Researcher: The target is a bacterial four helix bundle protein: MAKDPSRGEFRKRLYFFTLKLIEFIDQLPKDNVSQRIGDELFGSGTSVISSYIEASAATSTKEINIHTIASLKYANECKLWLALVRDSKRAKPEKVKWFLDELDDISKILADSIKK

The starting nanobody, numbered sequentially along its chain, is: QVQLQESGGGLVQPGGSLRLSCAASGDFSSVQFVGWYRQAPGHQRELVAVKIGGVLLIYTESVKGRFTISRDNARKMVYLQMNSLKPEDTAVYYCNARSRRPGGGSSRWYSYWGQGTQVTVSS

Here is the predicted structure of the unmutated complex.
Amino acid sequence: MAKDPSRGEFRKRLYFFTLKLIEFIDQLPKDNVSQRIGDELFGSGTSVISSYIEASAATSTKEINIHTIASLKYANECKLWLALVRDSKRAKPEKVKWFLDELDDISKILADSIKK
Amino acid sequence: QVQLQESGGGLVQPGGSLRLSCAASGDFSSVQFVGWYRQAPGHQRELVAVKIGGVLLIYTESVKGRFTISRDNARKMVYLQMNSLKPEDTAVYYCNARSRRPGGGSSRWYSYWGQGTQVTVSS
């Protein structure tokens, strides 16, 4: 499990996504609403990779699934906050689209990895 | 609530080192994310480093390999060791903490910020 090359590539993908997301959040407008959405987006977005790392460190199927499900939940929360950024016109739609497309792929990979 | 106070900023020559300290008071045990941001005149505030839980470190590319974030829970401290400083590192540096707290049927993320400490790297 820990030595699967596809897991190493996925972790790198999550790291790149996370770094780009933080840069995106830093560029949001400075009004109170944008900052509030930014806080939620930061928390949910960074929790995707942190929960995934917890799953990778776990040794029982039960614990692996608990953390993988948490990572998937955070990915879905992140999609919500990104959609609100787009629909409230606080960022360019095409920039948000990249994050939403990436999260769709991430979510599918996480869902496929949940056992039984 | 969490209150944050930075210290350790100052004037340093290129190539030098500084260690920033961030003292926390209040409910530090509830903090899941600690980080450092910086803001140069005429620029937006940007991430420098964030530490998430005990295992994940994220650095902006321009400081990777030169800066190290660390956290001491017993002393309620967050640190930023800055080595090989460049004039482009000149900025006000802000300590940041983030926590998630339950509320109603959902939870919310909260952000706490220090007042900042000036770092100046002069040629």

Modeller: All structures and binding outcomes here are computed predictions, not measurements.

Researcher: The first design changes binder Ile58 to Leu in CDR2 and Trp109 to Tyr in CDR3. What happens?

Modeller: Ile58 rests against target Tyr15 and Thr18. Trp109 lies on target Glu40 and Gly43, with backbone hydrogen bonds to Arg36 and Glu40. The pair is expected to reduce affinity greatly. No reliable binding arrangement emerges, and neither mutation can be singled out.

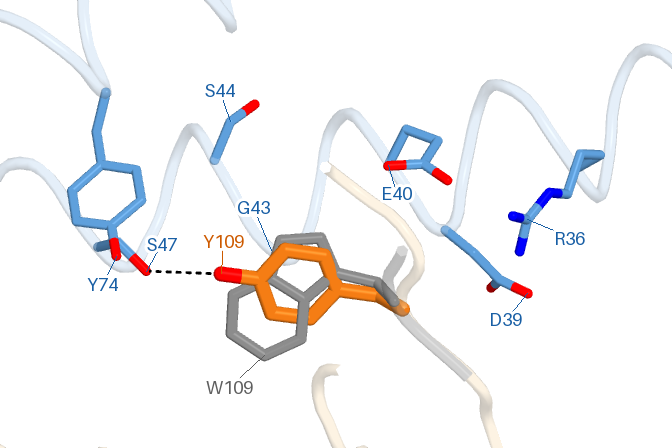
Binder Trp109 to Tyr near target Arg36, Glu40 and Gly43, with the old side chain gray, the new orange and target residues blue. Here and below, any dashes link polar atoms that lie close in one sampled model; only those that persist from model to model count as bonds in the text.

Researcher: From the start again, what about binder Phe33 to Leu in CDR1, with Ile58 to Ser?

Modeller: Phe33 contacts target Phe42 and Thr46, while Ile58 meets target Tyr15 and Thr18. Sharply reduced affinity is expected. The binder cannot be placed with confidence; losing nonpolar bulk at 58 may contribute.

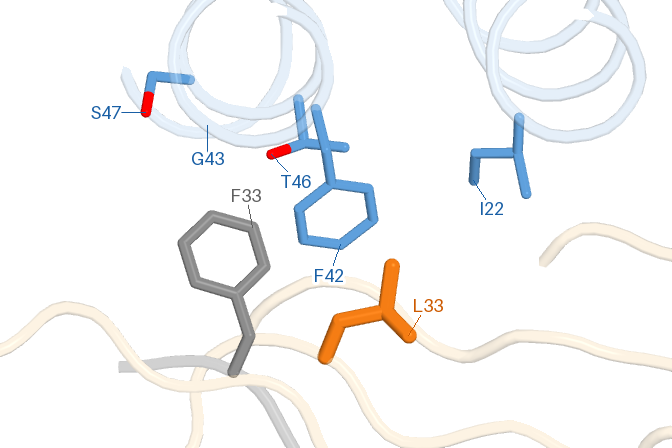
Binder Phe33 to Leu beside target Phe42 and Thr46.

Researcher: And binder Gly53 to Arg, in CDR2?

Modeller: The glycine has no consistent partner. This mutation is expected to enhance affinity, giving the best design so far. Arginine hydrogen bonds to target Ser50, which probably outweighs the packing lost at binder Val55 and Ile58.

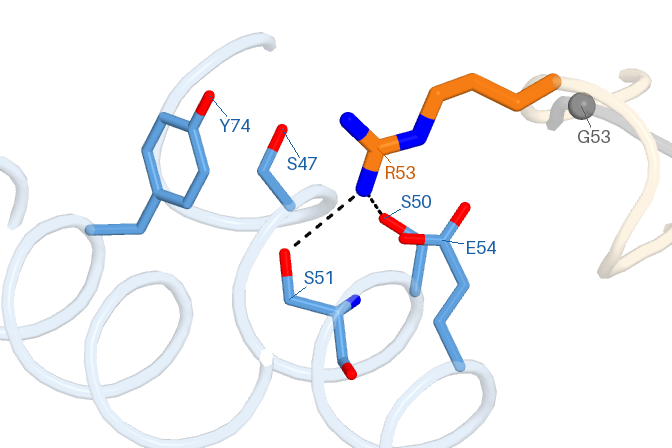
Binder Gly53 to Arg near target Ser50 and Glu54.

Researcher: Building on that, what does binder Arg53 to Asn do?

Modeller: Replacing the partner of target Ser50 is expected to reduce affinity, so arginine stays. Binder Val55 and Ile58 recover some packing, but asparagine finds no lasting contact, perhaps because it is too short.

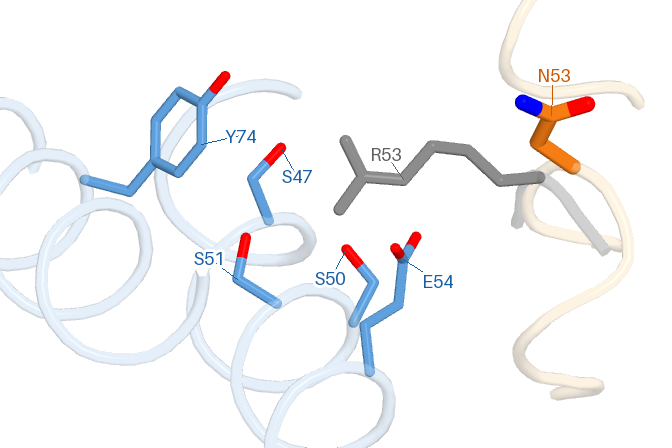
Binder Arg53 to Asn near target Ser50 and Glu54.

Researcher: How about binder Ile58 to Phe, with Arg98 to His in CDR3?

Modeller: Ile58 now only grazes target Tyr15, Thr18, Leu19 and Ile22. Arg98 forms a salt bridge with target Asp39 and leans on Phe42. A large reduction in affinity is expected. No dependable pose results, though a shorter, mostly neutral histidine would plausibly lose the bridge.

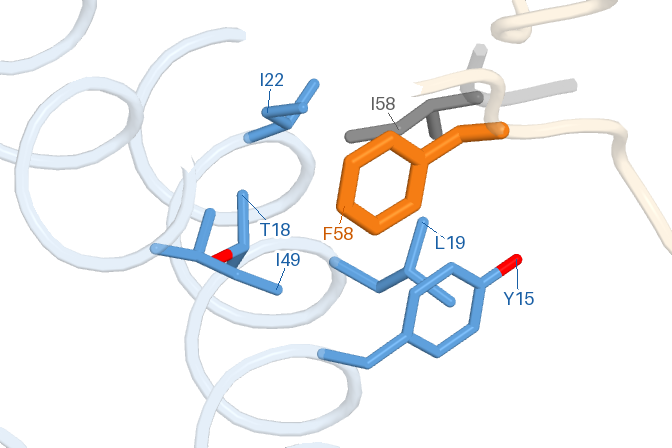
Binder Ile58 to Phe among target Tyr15, Thr18, Leu19 and Ile22.

Researcher: What of binder Ser29 to Asp and Phe33 to Asn, both in CDR1?

Modeller: Ser29 has no stable contact; Phe33 sits against target Phe42 and Thr46. The design is expected to enhance affinity, and both mutations carry forward. Asp29 stays unengaged and Asn33 only brushes those residues, but binder Ile52 gains target Phe42 and binder Ile58 regains target Tyr15. Removing the ring may let the binder settle differently, though its effect is not isolated.

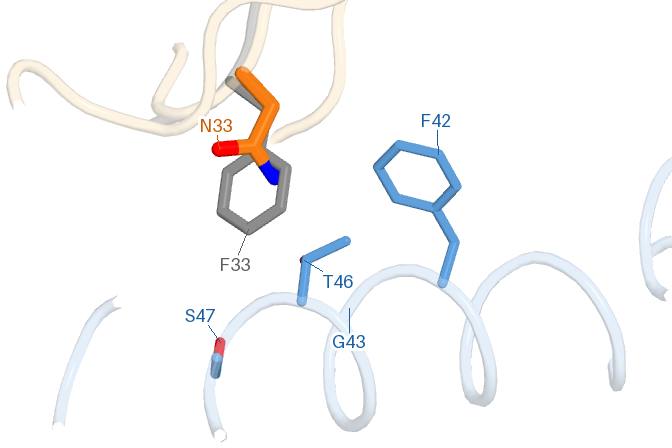
Binder Phe33 to Asn beside target Phe42 and Thr46.

Researcher: And binder Ser107 to Glu, in CDR3?

Modeller: The serine lacks a regular target partner. Expected affinity is about unchanged, and serine is kept. Glutamate finds no partner either, which probably explains why its charge matters little.

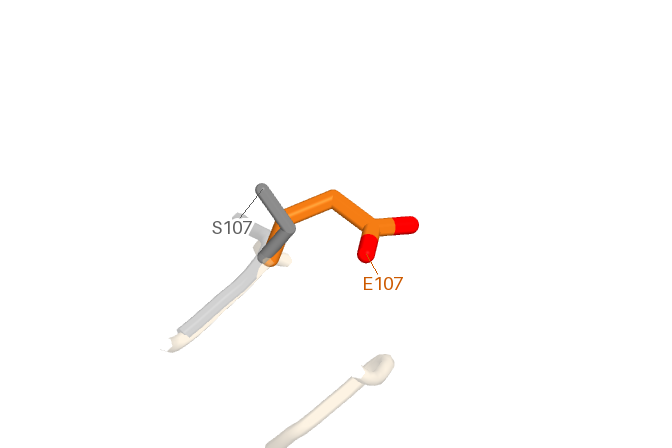
Binder Ser107 to Glu, with no target residue close enough to draw.

Researcher: In the same loop, what about binder Arg108 to Thr and Trp109 to Leu?

Modeller: Arg108 sits near the like charge of target Arg36. Trp109 covers target Glu40 and Gly43, with backbone bonds to Arg36 and Glu40. Together the mutations are expected to reduce affinity severely. Thr108 hydrogen bonds to target Glu40, but Leu109 keeps only target Gly43. Binder Arg100 also loses its bonds to target Tyr74 and Glu77, which binder Ser107 now contacts. The new interactions apparently cannot repay those losses.

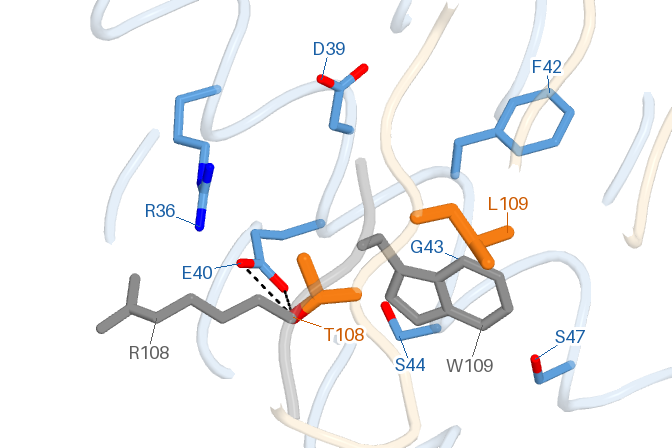
Binder Trp109 to Leu and Arg108 to Thr near target Arg36, Glu40 and Gly43.

Researcher: What follows from binder Leu56 to Val and Leu57 to Ala, in CDR2?

Modeller: Leu56 touches target Tyr15, Ile49 and Ile53, while Leu57 skims that tyrosine. Enhanced affinity is expected, making this the best design so far. Val56 keeps only target Ile53, and Ala57 remains marginal. However, binder Tyr59 gains a backbone hydrogen bond to target Tyr15, and binder Ile58 and Trp109 reach target Leu19 and Asp39, respectively. Smaller side chains may let the backbone approach more closely.

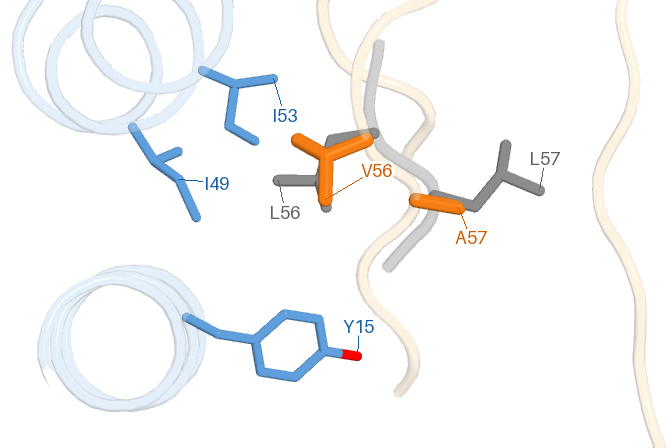
Binder Leu56 to Val and Leu57 to Ala near target Tyr15, Ile49 and Ile53.

Researcher: Suppose that binder takes Arg53 to Gly and Val56 to Leu?

Modeller: Arg53 by now forms a salt bridge with target Glu54, and Val56 meets target Ile53. These reversions are expected to reduce affinity. Leucine recovers its broader packing, but glycine contacts nothing steadily, so the missing bridge is a likely contributor.

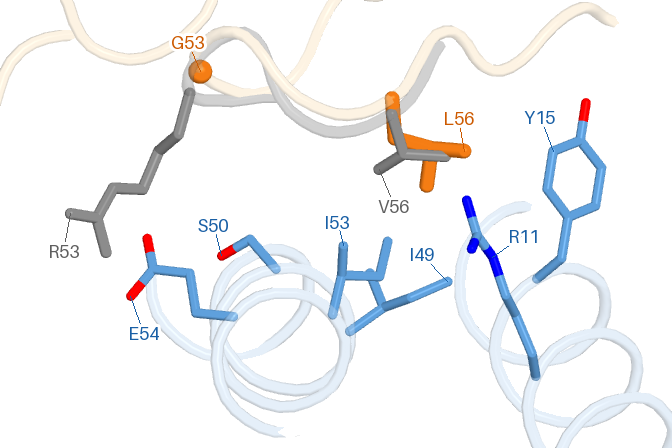
Binder Val56 to Leu and Arg53 to Gly near target Tyr15, Ile53 and Glu54.

Researcher: What does binder Arg108 to Ser do alone?

Modeller: Arg108 lies against target Arg36 despite their shared charge. Little change in affinity is expected, so arginine remains. Serine just grazes target Arg36 and Glu40; relief from repulsion may offset lost packing. This suggests that Trp109 to Leu was the costlier half of the earlier pair.

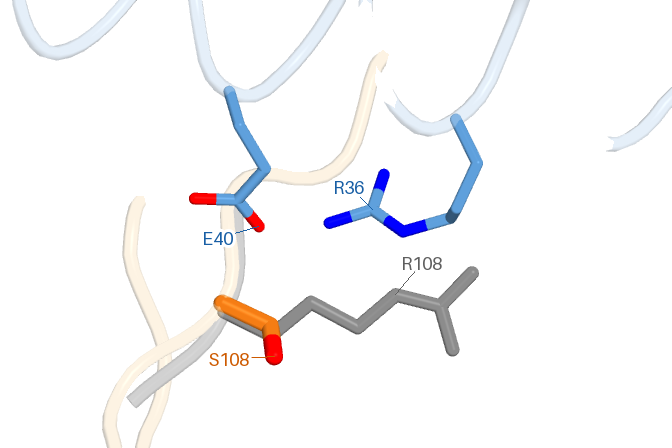
Binder Arg108 to Ser beside target Arg36 and Glu40.

Researcher: And binder Arg98 to Glu with Trp109 to Leu?

Modeller: Arg98 engages target Asp39 and Phe42, while Trp109 spans target Arg36, Asp39, Glu40 and Gly43. This design is expected to reduce affinity greatly. The binder adopts a different pose, with Glu98 bridging to target Lys73 and Leu109 scarcely reaching target Tyr74. Placing an acid opposite an acid while removing the broad ring probably undermines the original fit.

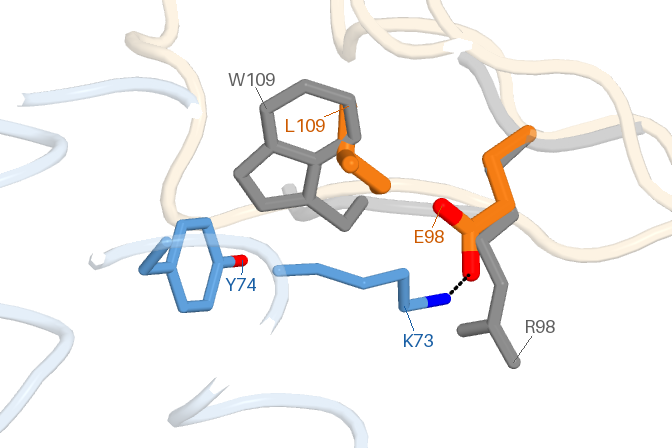
Binder Trp109 to Leu and Arg98 to Glu near target Lys73 and Tyr74, with the old binder laid onto the new pose.

Researcher: In CDR2, what about binder Ile52 to Thr and Ala57 to Trp?

Modeller: Ile52 rests on target Thr46, and Ala57 lightly touches target Tyr15. Reduced affinity is expected. Thr52 keeps that packing and hydrogen bonds to target Ser50, Trp57 stays peripheral, and binder Arg53 adds bonds to target Ser47 and Ser51. These contacts do not explain the loss.

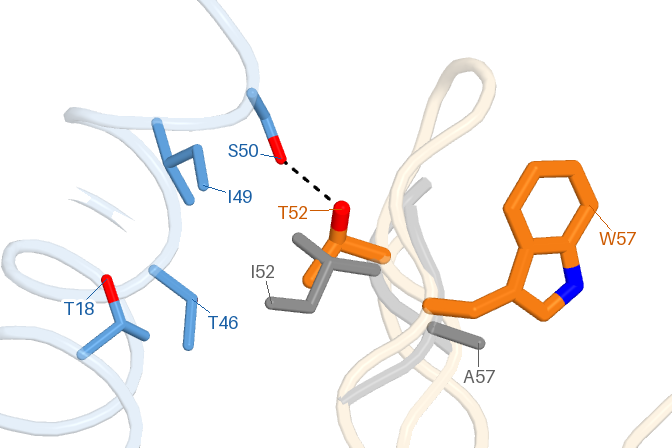
Binder Ile52 to Thr and Ala57 to Trp near target Thr18, Thr46 and Ser50.

Researcher: How do binder Val55 to Ala and Ile58 to Met fare?

Modeller: Val55 contacts target Ser50 and Ile53; Ile58 fits against target Tyr15, Thr18 and Leu19. The pair is expected to reduce affinity. Alanine loses contact, likely for lack of reach, while the more flexible methionine trades target Leu19 for Ile49.

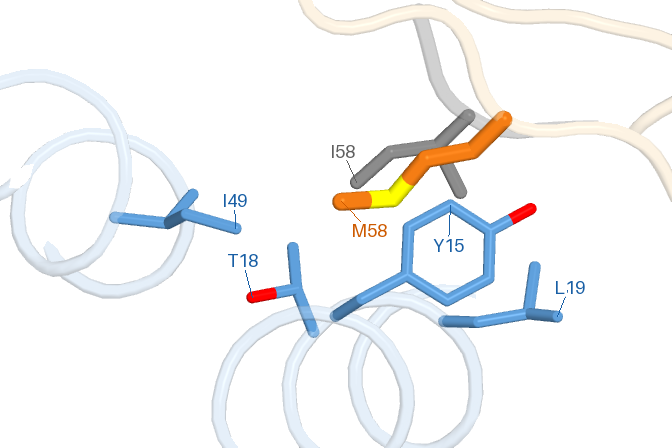
Binder Ile58 to Met among target Tyr15, Thr18, Leu19 and Ile49.

Researcher: And binder Ile58 to Thr with neighbouring Tyr59 to Lys?

Modeller: Ile58 occupies that same patch, and Tyr59 has its backbone bond to target Tyr15. Here a steep reduction in affinity is expected. Thr58 retains only target Leu19, Lys59 loses the bond, and binder Val56 leaves target Ile53. Polar replacements seem poorly suited to this largely nonpolar surface.

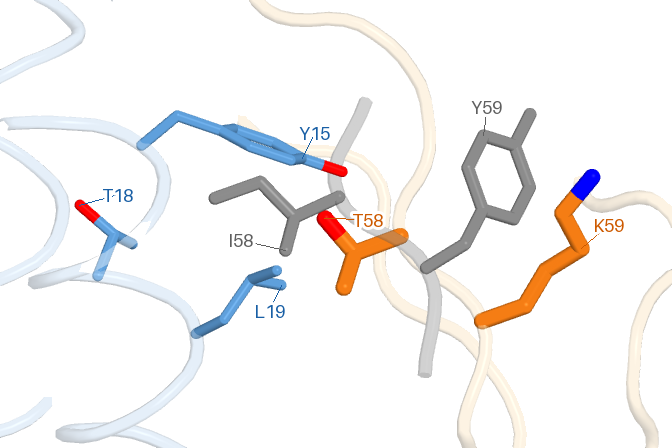
Binder Ile58 to Thr and Tyr59 to Lys near target Tyr15, Thr18 and Leu19.

Researcher: In CDR3, what about binder Arg108 to Ile and Ser111 to Lys?

Modeller: Arg108 adjoins target Arg36, and Ser111 hardly reaches target Asp39. Affinity is expected to stay similar, and neither mutation is kept. Ile108 makes only glancing contact, while Lys111 forms a salt bridge with target Asp39 and a hydrogen bond to Gln35. The cost of stripping water from these groups may cancel the benefit.

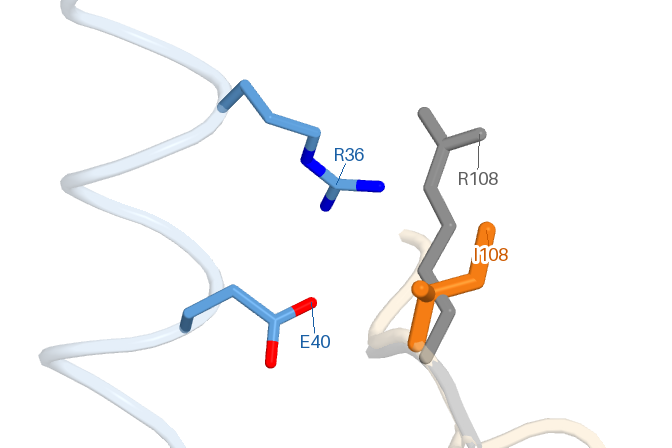
Binder Arg108 to Ile beside target Arg36 and Glu40.

Researcher: What happens with binder Arg53 to Ile and Arg98 to Tyr?

Modeller: The arginines pair with target Glu54 and Asp39, respectively, and Arg98 also touches target Phe42. The mutations are expected to reduce affinity markedly. The new isoleucine only skims target Ser50, while the tyrosine lies against target Asp39 and Phe42. Packing probably cannot replace the lost charge pairing.

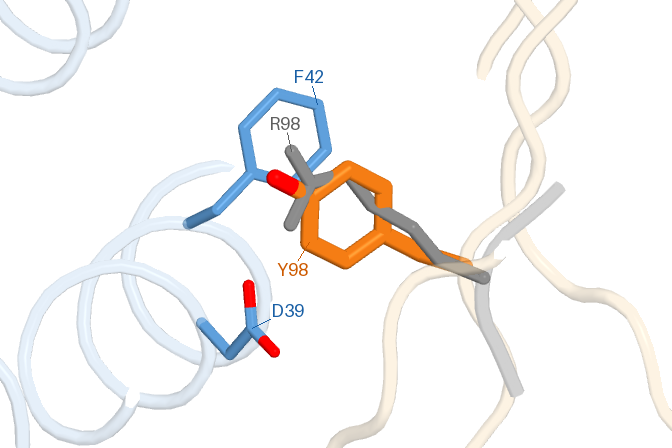
Binder Arg98 to Tyr beside target Asp39 and Phe42.

Researcher: Which design is best overall?

Modeller: It carries binder Ser29 to Asp, Phe33 to Asn, Gly53 to Arg, Leu56 to Val and Leu57 to Ala. Its interface is confidently predicted, and the combination is expected to enhance affinity greatly over the start. Its sequence is: QVQLQESGGGLVQPGGSLRLSCAASGDFDSVQNVGWYRQAPGHQRELVAVKIRGVVAIYTESVKGRFTISRDNARKMVYLQMNSLKPEDTAVYYCNARSRRPGGGSSRWYSYWGQGTQVTVSS

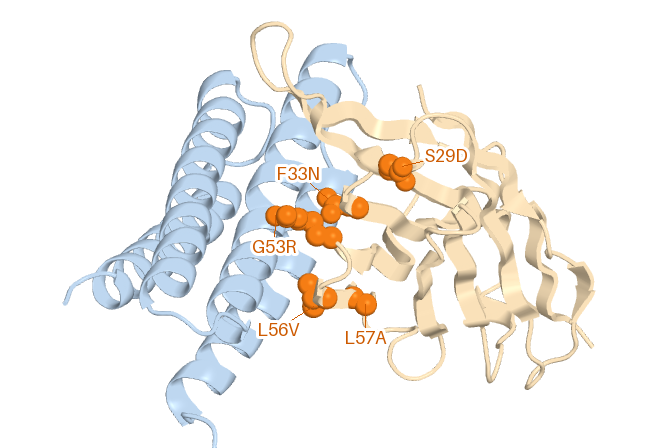
The final complex, with the target pale blue, the binder pale orange and side chains that differ from the start as orange spheres.

Researcher: What does this target want from a binder?

Modeller: The predictions favor arginines at binder 53 and 98, facing target Glu54 and Asp39, and a broad tryptophan at 109 along the target helix from Arg36 to Gly43. They favor branched nonpolar side chains in CDR2: Ile52 on target Thr46, Val55 and Val56 on target Ile53, and Ile58 on target Tyr15, Thr18 and Leu19. Backbone hydrogen bonds link binder Tyr59 and framework Leu47 to target Tyr15 and Asp26, respectively.

The smaller binder residues Asn33, Val56 and Ala57 are favored too, while 107 and 108 appear tolerant. The predictions argue against removing the salt bridges, shrinking binder Trp109 or replacing Ile58, though much of that evidence comes from paired mutations. Extra hydrogen bonds alone do not ensure higher predicted affinity.